# Nanobody design against ribose-5-phosphate isomerase

Target, ribose-5-phosphate isomerase from the Parcubacteria group: MIIYIGADHKGFNLKEQIKKYLDQSGYSVLDMGNASKDESDNYPAFAKAVVHEVQGDTANRRGILMCGSGAGMCITANKFAGIRASIAFSPDHASAIKQEDDVNVLCLAADYLEPEQAKKIIAIWMQTSFDEEQRHKDRIEQIRQMEVELGLWK

Starting nanobody, numbered sequentially along the chain: QVQLVESGGGLVQAGGSLRLSCAASGSIFRILAMGWYRQAPGKQRELVAVIVSGVDKIYADSVEGRSTISSDNAKNTVYLQLSSLKPEDTAVYYCNAFARTRSSGGRWYDYWGQGTQVTVSS

A model of the two together, with the target as the first chain:
Amino acid sequence: MIIYIGADHKGFNLKEQIKKYLDQSGYSVLDMGNASKDESDNYPAFAKAVVHEVQGDTANRRGILMCGSGAGMCITANKFAGIRASIAFSPDHASAIKQEDDVNVLCLAADYLEPEQAKKIIAIWMQTSFDEEQRHKDRIEQIRQMEVELGLWK
Amino acid sequence: QVQLVESGGGLVQAGGSLRLSCAASGSIFRILAMGWYRQAPGKQRELVAVIVSGVDKIYADSVEGRSTISSDNAKNTVYLQLSSLKPEDTAVYYCNAFARTRSSGGRWYDYWGQGTQVTVSS
Repeated sequence: MIIYIGADHKGFNLKEQIKKYLDQSGYSVLDMGNASKDESDNYPAFAKAVVHEVQGDTANRRGILMCGSGAGMCITANKFAGIRASIAFSPDHASAIKQEDDVNVLCLAADYLEPEQAKKIIAIWMQTSFDEEQRHKDRIEQIRQMEVELGLWK
Repeated sequence: QVQLVESGGGLVQAGGSLRLSCAASGSIFRILAMGWYRQAPGKQRELVAVIVSGVDKIYADSVEGRSTISSDNAKNTVYLQLSSLKPEDTAVYYCNAFARTRSSGGRWYDYWGQGTQVTVSS
């Protein structure tokens, strides 16, 4: 399992704390940027860098994206085929989106989360399994078919 | 239903240590996370330490380096050892478990203990 992380300037401090936590917890973590806090940077470039890696092996790769509200990162990530990105606000929410929708990219709102809350959200998400319920599998397959119909798989 | 019973609170001198324990009981199918939060008078409840899946440990910055969280999964019990105690550690300490019960329909819920008072005298 490899975790790819990315943040814009608003998420930068949170990303550095999350990177430290994940490293100390024994996860394989790759920081896709920004490497320094740059108030003029743009979150779509970091979202793209992360999700391109996750897209290459959604079974063994995960993404964590951080910006102010989490919304911009989530919107950008979901433009890429095979990516199921979601914001998570709480441990309960993190477990639900994994159990039901097999979320493979987590988007965190740096303006609204304390670092310890974000770490717990990530840990719960990483340790929760997709529930394999047929209804949930059918929904994921419908999404994949829509991506095929839209020509998003190359 | 899940019940959380805390023990180990009380009055401690600054520079001392404490060991809190919390046992979860009831119709538990699986516990994914257990830990400790605290609330000082006039402040919001804050995370102190959490252990997820018995291996992933999260500590608040204010206790990092002087705290150890551990679990006995067979007993559904979590422990917090906190040393070098400061007056700022005075709070009600709450046990938390993120768990599924046998009746929860596959859903995970937060459960809370009633809290144990820790007072650190200067």

Every structure and outcome here is a prediction, and none rests on a binding measurement.

Candidate 1. D56L, in the binder's CDR2, greatly improves the modelled interface. Aspartate hydrogen-bonds to target Y27 and Q127, whereas leucine rests against both and reaches A123, suggesting that this patch suits a nonpolar side chain better than a charge. Binder V52 also gains contact with target I124, and binder K57 a backbone hydrogen bond to target Y21. This becomes the running best.

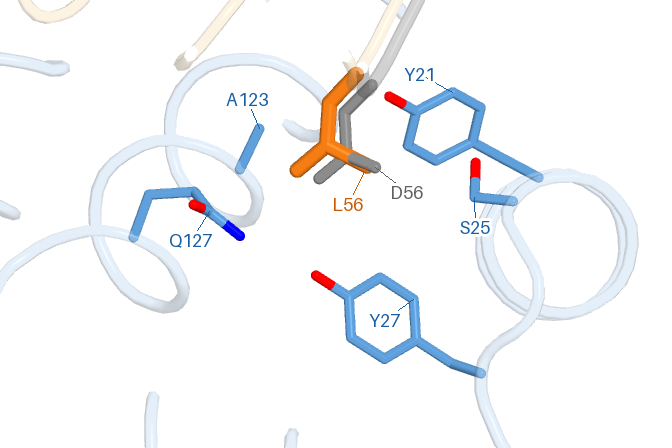
D56L, with the old side chain in gray, the new one in orange, and target Y21, S25, Y27, A123 and Q127 in blue. The close-ups each come from a single predicted structure, whose polar contacts are dashed; some don't hold up in repeat predictions, and the text doesn't count them.

Candidate 2. F98W, in CDR3, is strongly disfavored by the calculation. Phenylalanine lies against target P91, D92, S95 and I124, while tryptophan keeps only P91 and D92. Binder V50 and N96 lose target K120, and binder W108 loses target S95, so the larger ring may be prying the surfaces apart.

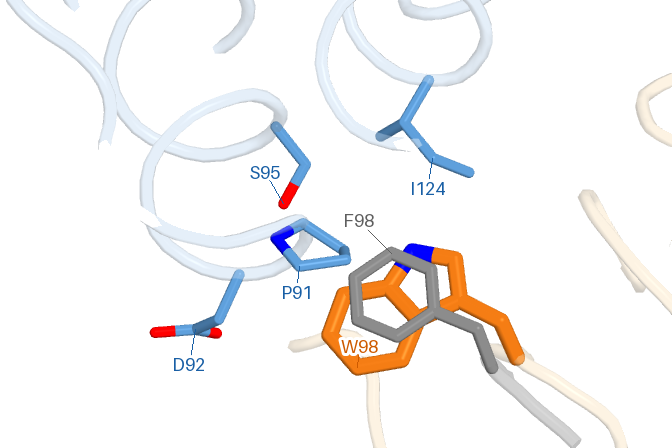
F98W beside target P91, D92, S95 and I124.

Candidate 3. K57T, in CDR2, is predicted to be harmless but brings no gain, and is not kept. The hydrogen bond to target Y21 comes from the binder's backbone, which threonine supplies as lysine does.

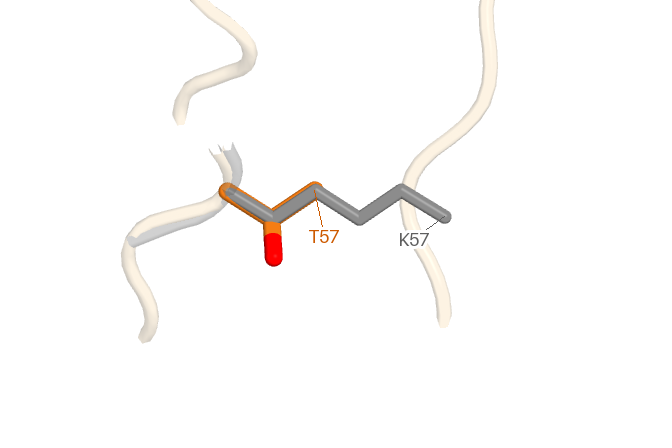
K57T, with no target residue near enough to be drawn.

Candidate 4. L32E, in CDR1, is predicted to destabilize the complex severely. Leucine contacts target I124, and with glutamate the binder cannot be placed reliably. Burying a charge against that hydrophobic side chain is a likely cause.

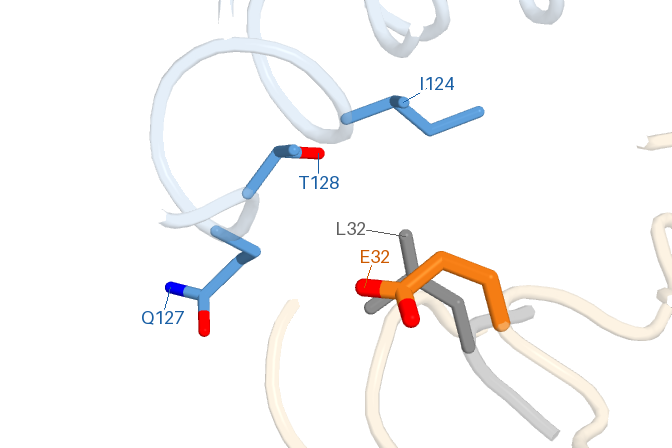
L32E near target I124, Q127 and T128.

Candidate 5. L32R, S53D, F98Y and G106Y, spread over all three CDRs, are together predicted to diminish binding sharply. The original residues engage target I124, Q127, the patch around D92, and Q99, respectively. No dependable arrangement emerges for the variant, and the blame cannot be assigned to any one substitution.

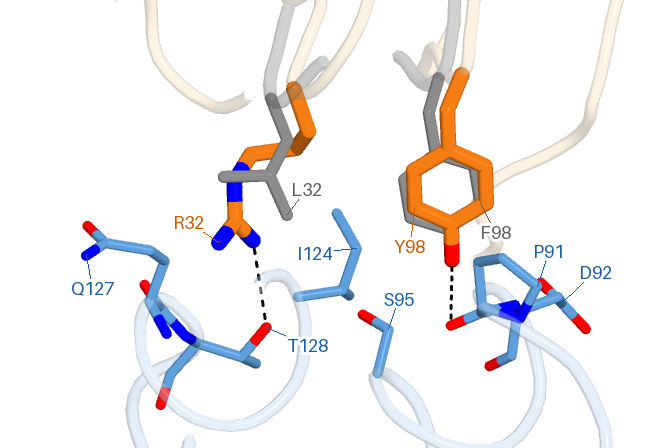
F98Y and L32R with target P91, D92, S95, I124, Q127 and T128.

Candidate 6. With F98Y alone, the modelled interface deteriorates. Tyrosine adds hydrogen bonds to target D92 and S95 but leaves P91. Binder N96 also loses its hydrogen bond to target K120, and binder W108 its contact with target S95. The new polar bonds apparently do not repay the disturbance.

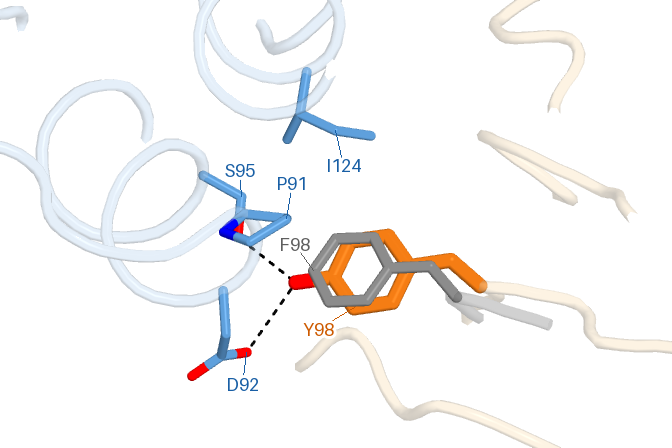
F98Y among target P91, D92, S95 and I124.

Candidate 7. G106V, in CDR3, leaves predicted binding about the same, and glycine stays. Either residue hydrogen-bonds to target Q99 through its backbone, and the added side chain finds no partner.

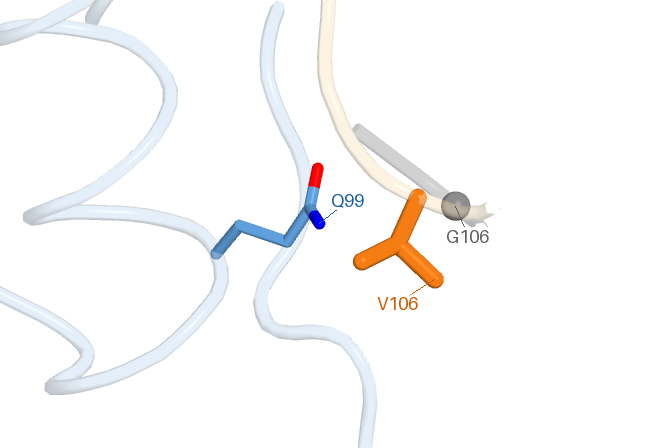
G106V next to target Q99.

Candidate 8. F98N is predicted to be harmful. Asparagine hydrogen-bonds to target D92 and still meets I124, but gives up P91 and S95. New contacts appear from binder A33, L47 and D110 to target I124, K120 and D92, respectively, yet they seem unable to replace the ring's nonpolar surface.

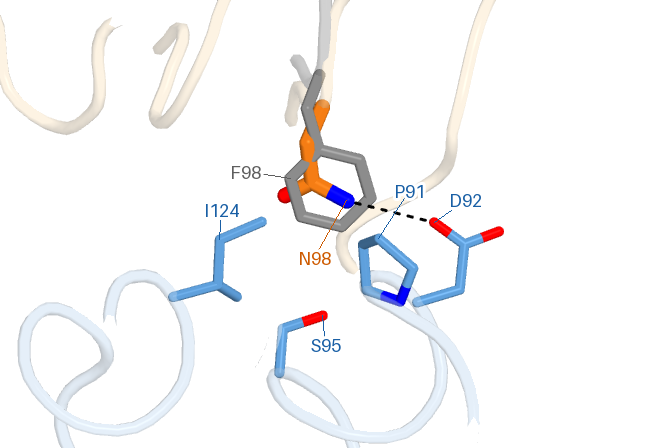
F98N with target P91, D92, S95 and I124.

Candidate 9. R107F, in CDR3, is disfavored by the calculation. Arginine forms a salt bridge with target E100, which phenylalanine only grazes. Losing the charge pair, with little packing in return, probably accounts for the result.

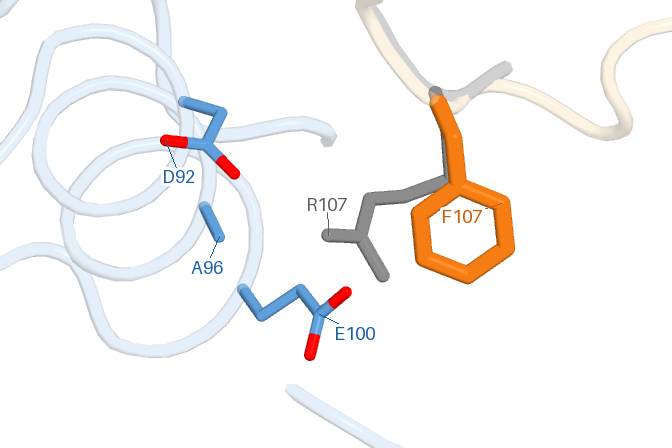
R107F near target D92, A96 and E100.

Candidate 10. W108Y, in CDR3, is predicted to boost binding and joins D56L in the running best. Tryptophan leans on target S95, while tyrosine lies against Q99, one helical turn along. The smaller ring may fit this surface better, though the exchange of contacts does not itself explain the gain.

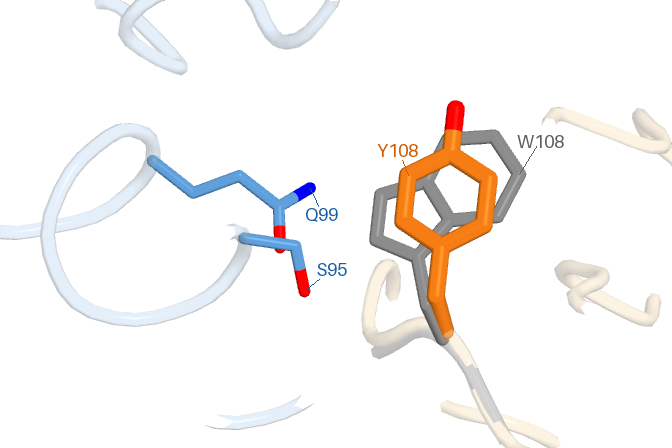
W108Y beside target S95 and Q99.

Candidate 11. With L32Y, the modelled interface deteriorates badly. Tyrosine retains leucine's contacts with target I124 and Q127, adds T128 and hydrogen-bonds to the Q127 backbone. Binder F98 gains target P91, and binder D110 a salt bridge to target K120. However, binder G106 and Y108 both let go of target Q99, suggesting that extra bulk in CDR1 displaces CDR3.

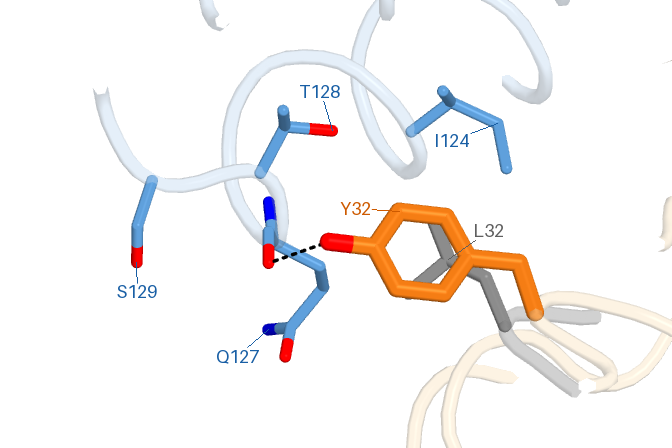
L32Y with target I124, Q127, T128 and S129.

Candidate 12. V55Y and K57T in CDR2, with F98L and Y109H in CDR3, are predicted to stabilize the complex, and all four enter the running best. Where V55 has no lasting contact, Y55 lies against target Q127 and hydrogen-bonds to it. Binder T57 preserves the backbone bond to target Y21. Binder L98 holds target D92 and I124 while exchanging S95 for P91, and position 109 remains without a steady partner. Elsewhere, binder Y108 gains target S95, binder L56 loses target A123, binder D61 loses a backbone bond to target E116, and binder D110 nears the like-charged target D92. The new tyrosine is a plausible contributor, but its effect is not isolated.

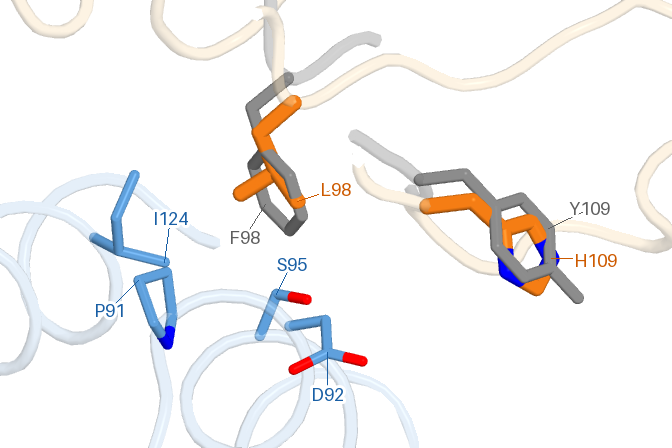
F98L and Y109H with target P91, D92, S95 and I124.

Candidate 13. T57P is predicted to diminish binding. The backbone hydrogen bond to target Y21 disappears, perhaps because proline lacks an amide hydrogen and constrains the chain. Neighboring contacts shift too: binder Y55 picks up target Y21 and Y27, binder L32 and V52 lose target Q127, and binder S53 now bonds to that glutamine through its backbone.

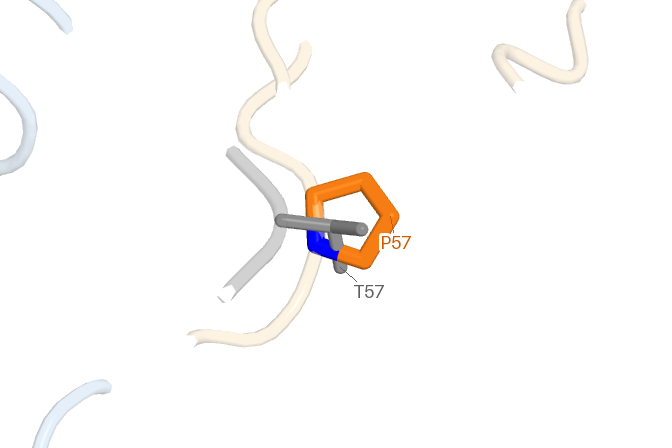
T57P, with no target residue close enough to appear.

Candidate 14. R30Y and L32R in CDR1, with Y55W and T57N in CDR2, are disfavored by the calculation. Binder W55 hydrogen-bonds to target Y21 and spreads over L22, S25, Y27, A123, M126 and Q127. Binder R32 keeps leucine's partners and bonds to the backbone of target Q127, while binder Y30 finds no steady contact. Against these gains, binder N57 only brushes target Y21, and binder V52 and S53 no longer pack against target Q127. The broader footprint may come at the expense of CDR2's fit, though no single cause can be separated out.

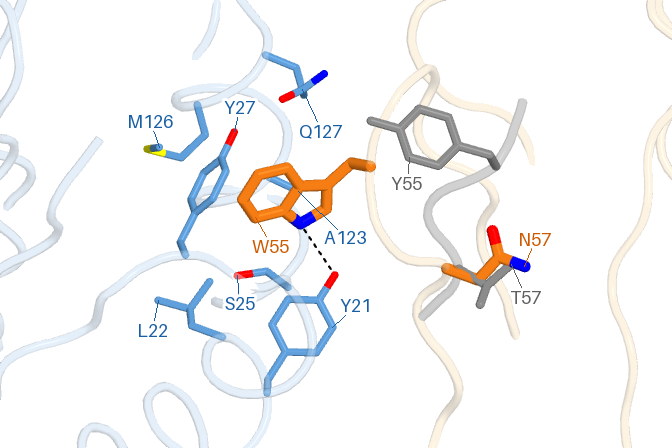
Y55W and T57N, with the old binder laid onto the new pose, near target Y21, Y27, A123 and Q127.

Candidate 15. R30V is neutral in the calculation and is not adopted. Arginine only skims target Q127 and valine has no persistent contact, so little seems to depend on this CDR1 side chain.

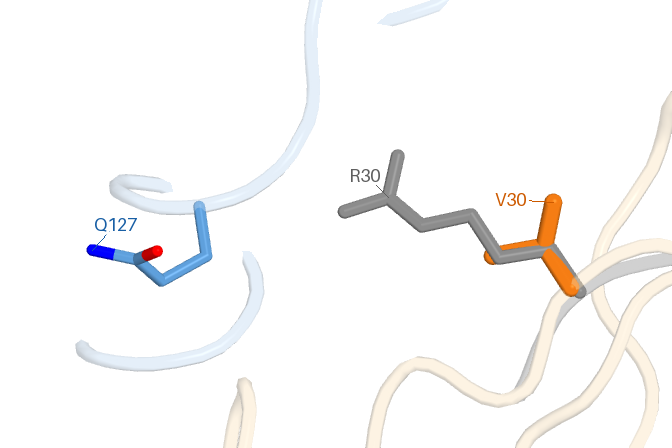
R30V near target Q127.

Candidate 16. L32Y, T57M, I58W and G106L are together predicted to be very harmful. No trustworthy binding geometry results. L32Y is already damaging alone in candidate 11, and tryptophan may overfill the space where binder I58 meets target Y21, E116, K119 and K120, but the share of each substitution is unknown.

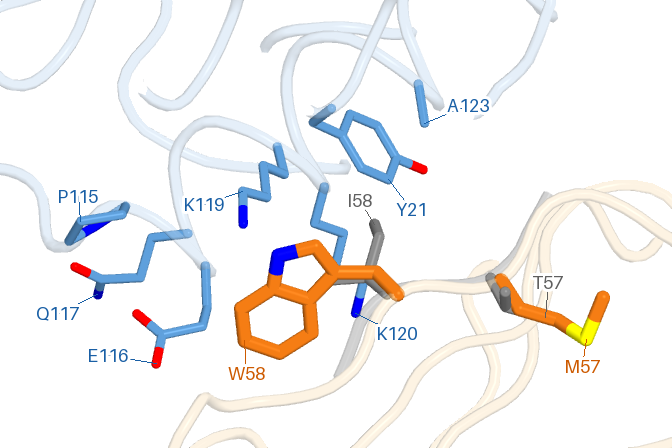
I58W and T57M, with the variant laid onto the earlier design's pose, near target Y21, E116, K119 and K120.

Candidate 17. With Y108F, the modelled interface neither improves nor deteriorates appreciably, and tyrosine stays. Both rings contact target S95 and Q99, so the hydroxyl appears dispensable. Binder L56 loses target Y27 at no evident cost.

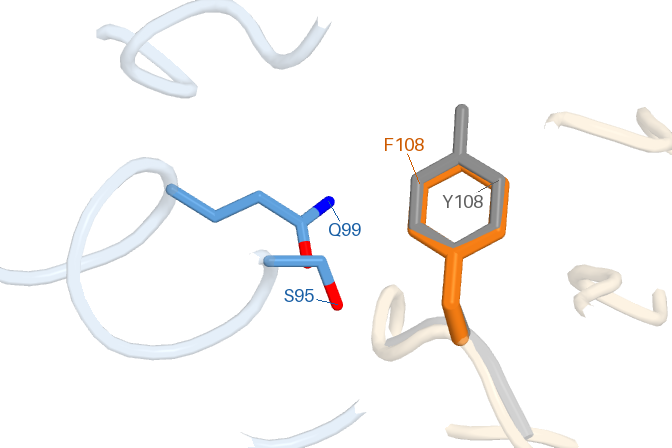
Y108F beside target S95 and Q99.

Candidate 18. V52Q, in CDR2, is predicted to destabilize the complex greatly. Valine nestles against target A123, I124 and Q127, whereas the glutamine variant settles into no reliable position. A longer, polar side chain probably fits poorly in this compact, largely nonpolar site.

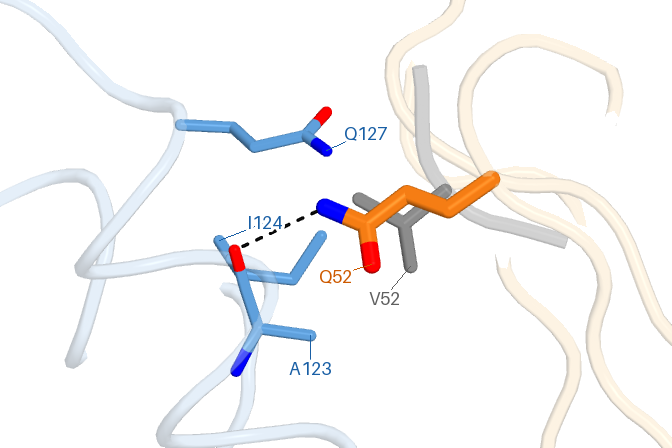
V52Q with target A123, I124 and Q127.

The best design overall is candidate 12, which carries V55Y, D56L, K57T, F98L, W108Y and Y109H. The calculation strongly favors it over the start and models its interface with confidence.

Final sequence: QVQLVESGGGLVQAGGSLRLSCAASGSIFRILAMGWYRQAPGKQRELVAVIVSGYLTIYADSVEGRSTISSDNAKNTVYLQLSSLKPEDTAVYYCNALARTRSSGGRYHDYWGQGTQVTVSS

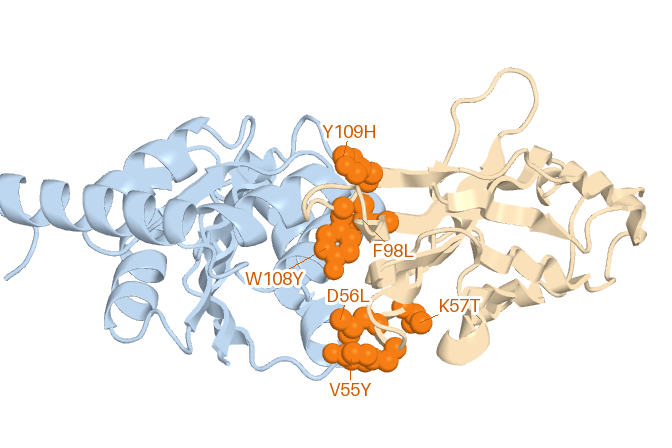
The whole final complex, with the target in pale blue, the binder in pale orange and the side chains that differ from the start as orange spheres.

The predictions favor a binder that covers the target helix from E116 to Q127, along with nearby Y21 and Y27, using modestly sized aliphatic side chains: binder L32, L47, V50, V52, L56 and I58. Leucine in place of aspartate at 56 is the clearest single gain. Around this core, binder S53 and Y55 hydrogen-bond to target Q127, binder Y37 and N96 to target K120, and the backbone of binder residue 57, whether lysine or threonine, to target Y21.

Along the target's P91 to E100 helix, the favored CDR3 has a nonpolar phenylalanine or leucine at 98, a backbone hydrogen bond from 106 to target Q99, arginine at 107 to pair with target E100, and a single aromatic ring at 108. The predictions disfavor glutamate or tyrosine at binder position 32, glutamine at 52, proline at 57, bulkier or polar residues at 98, and loss of the salt bridge at 107. Added contacts are no guarantee of a predicted gain, particularly when they displace existing ones.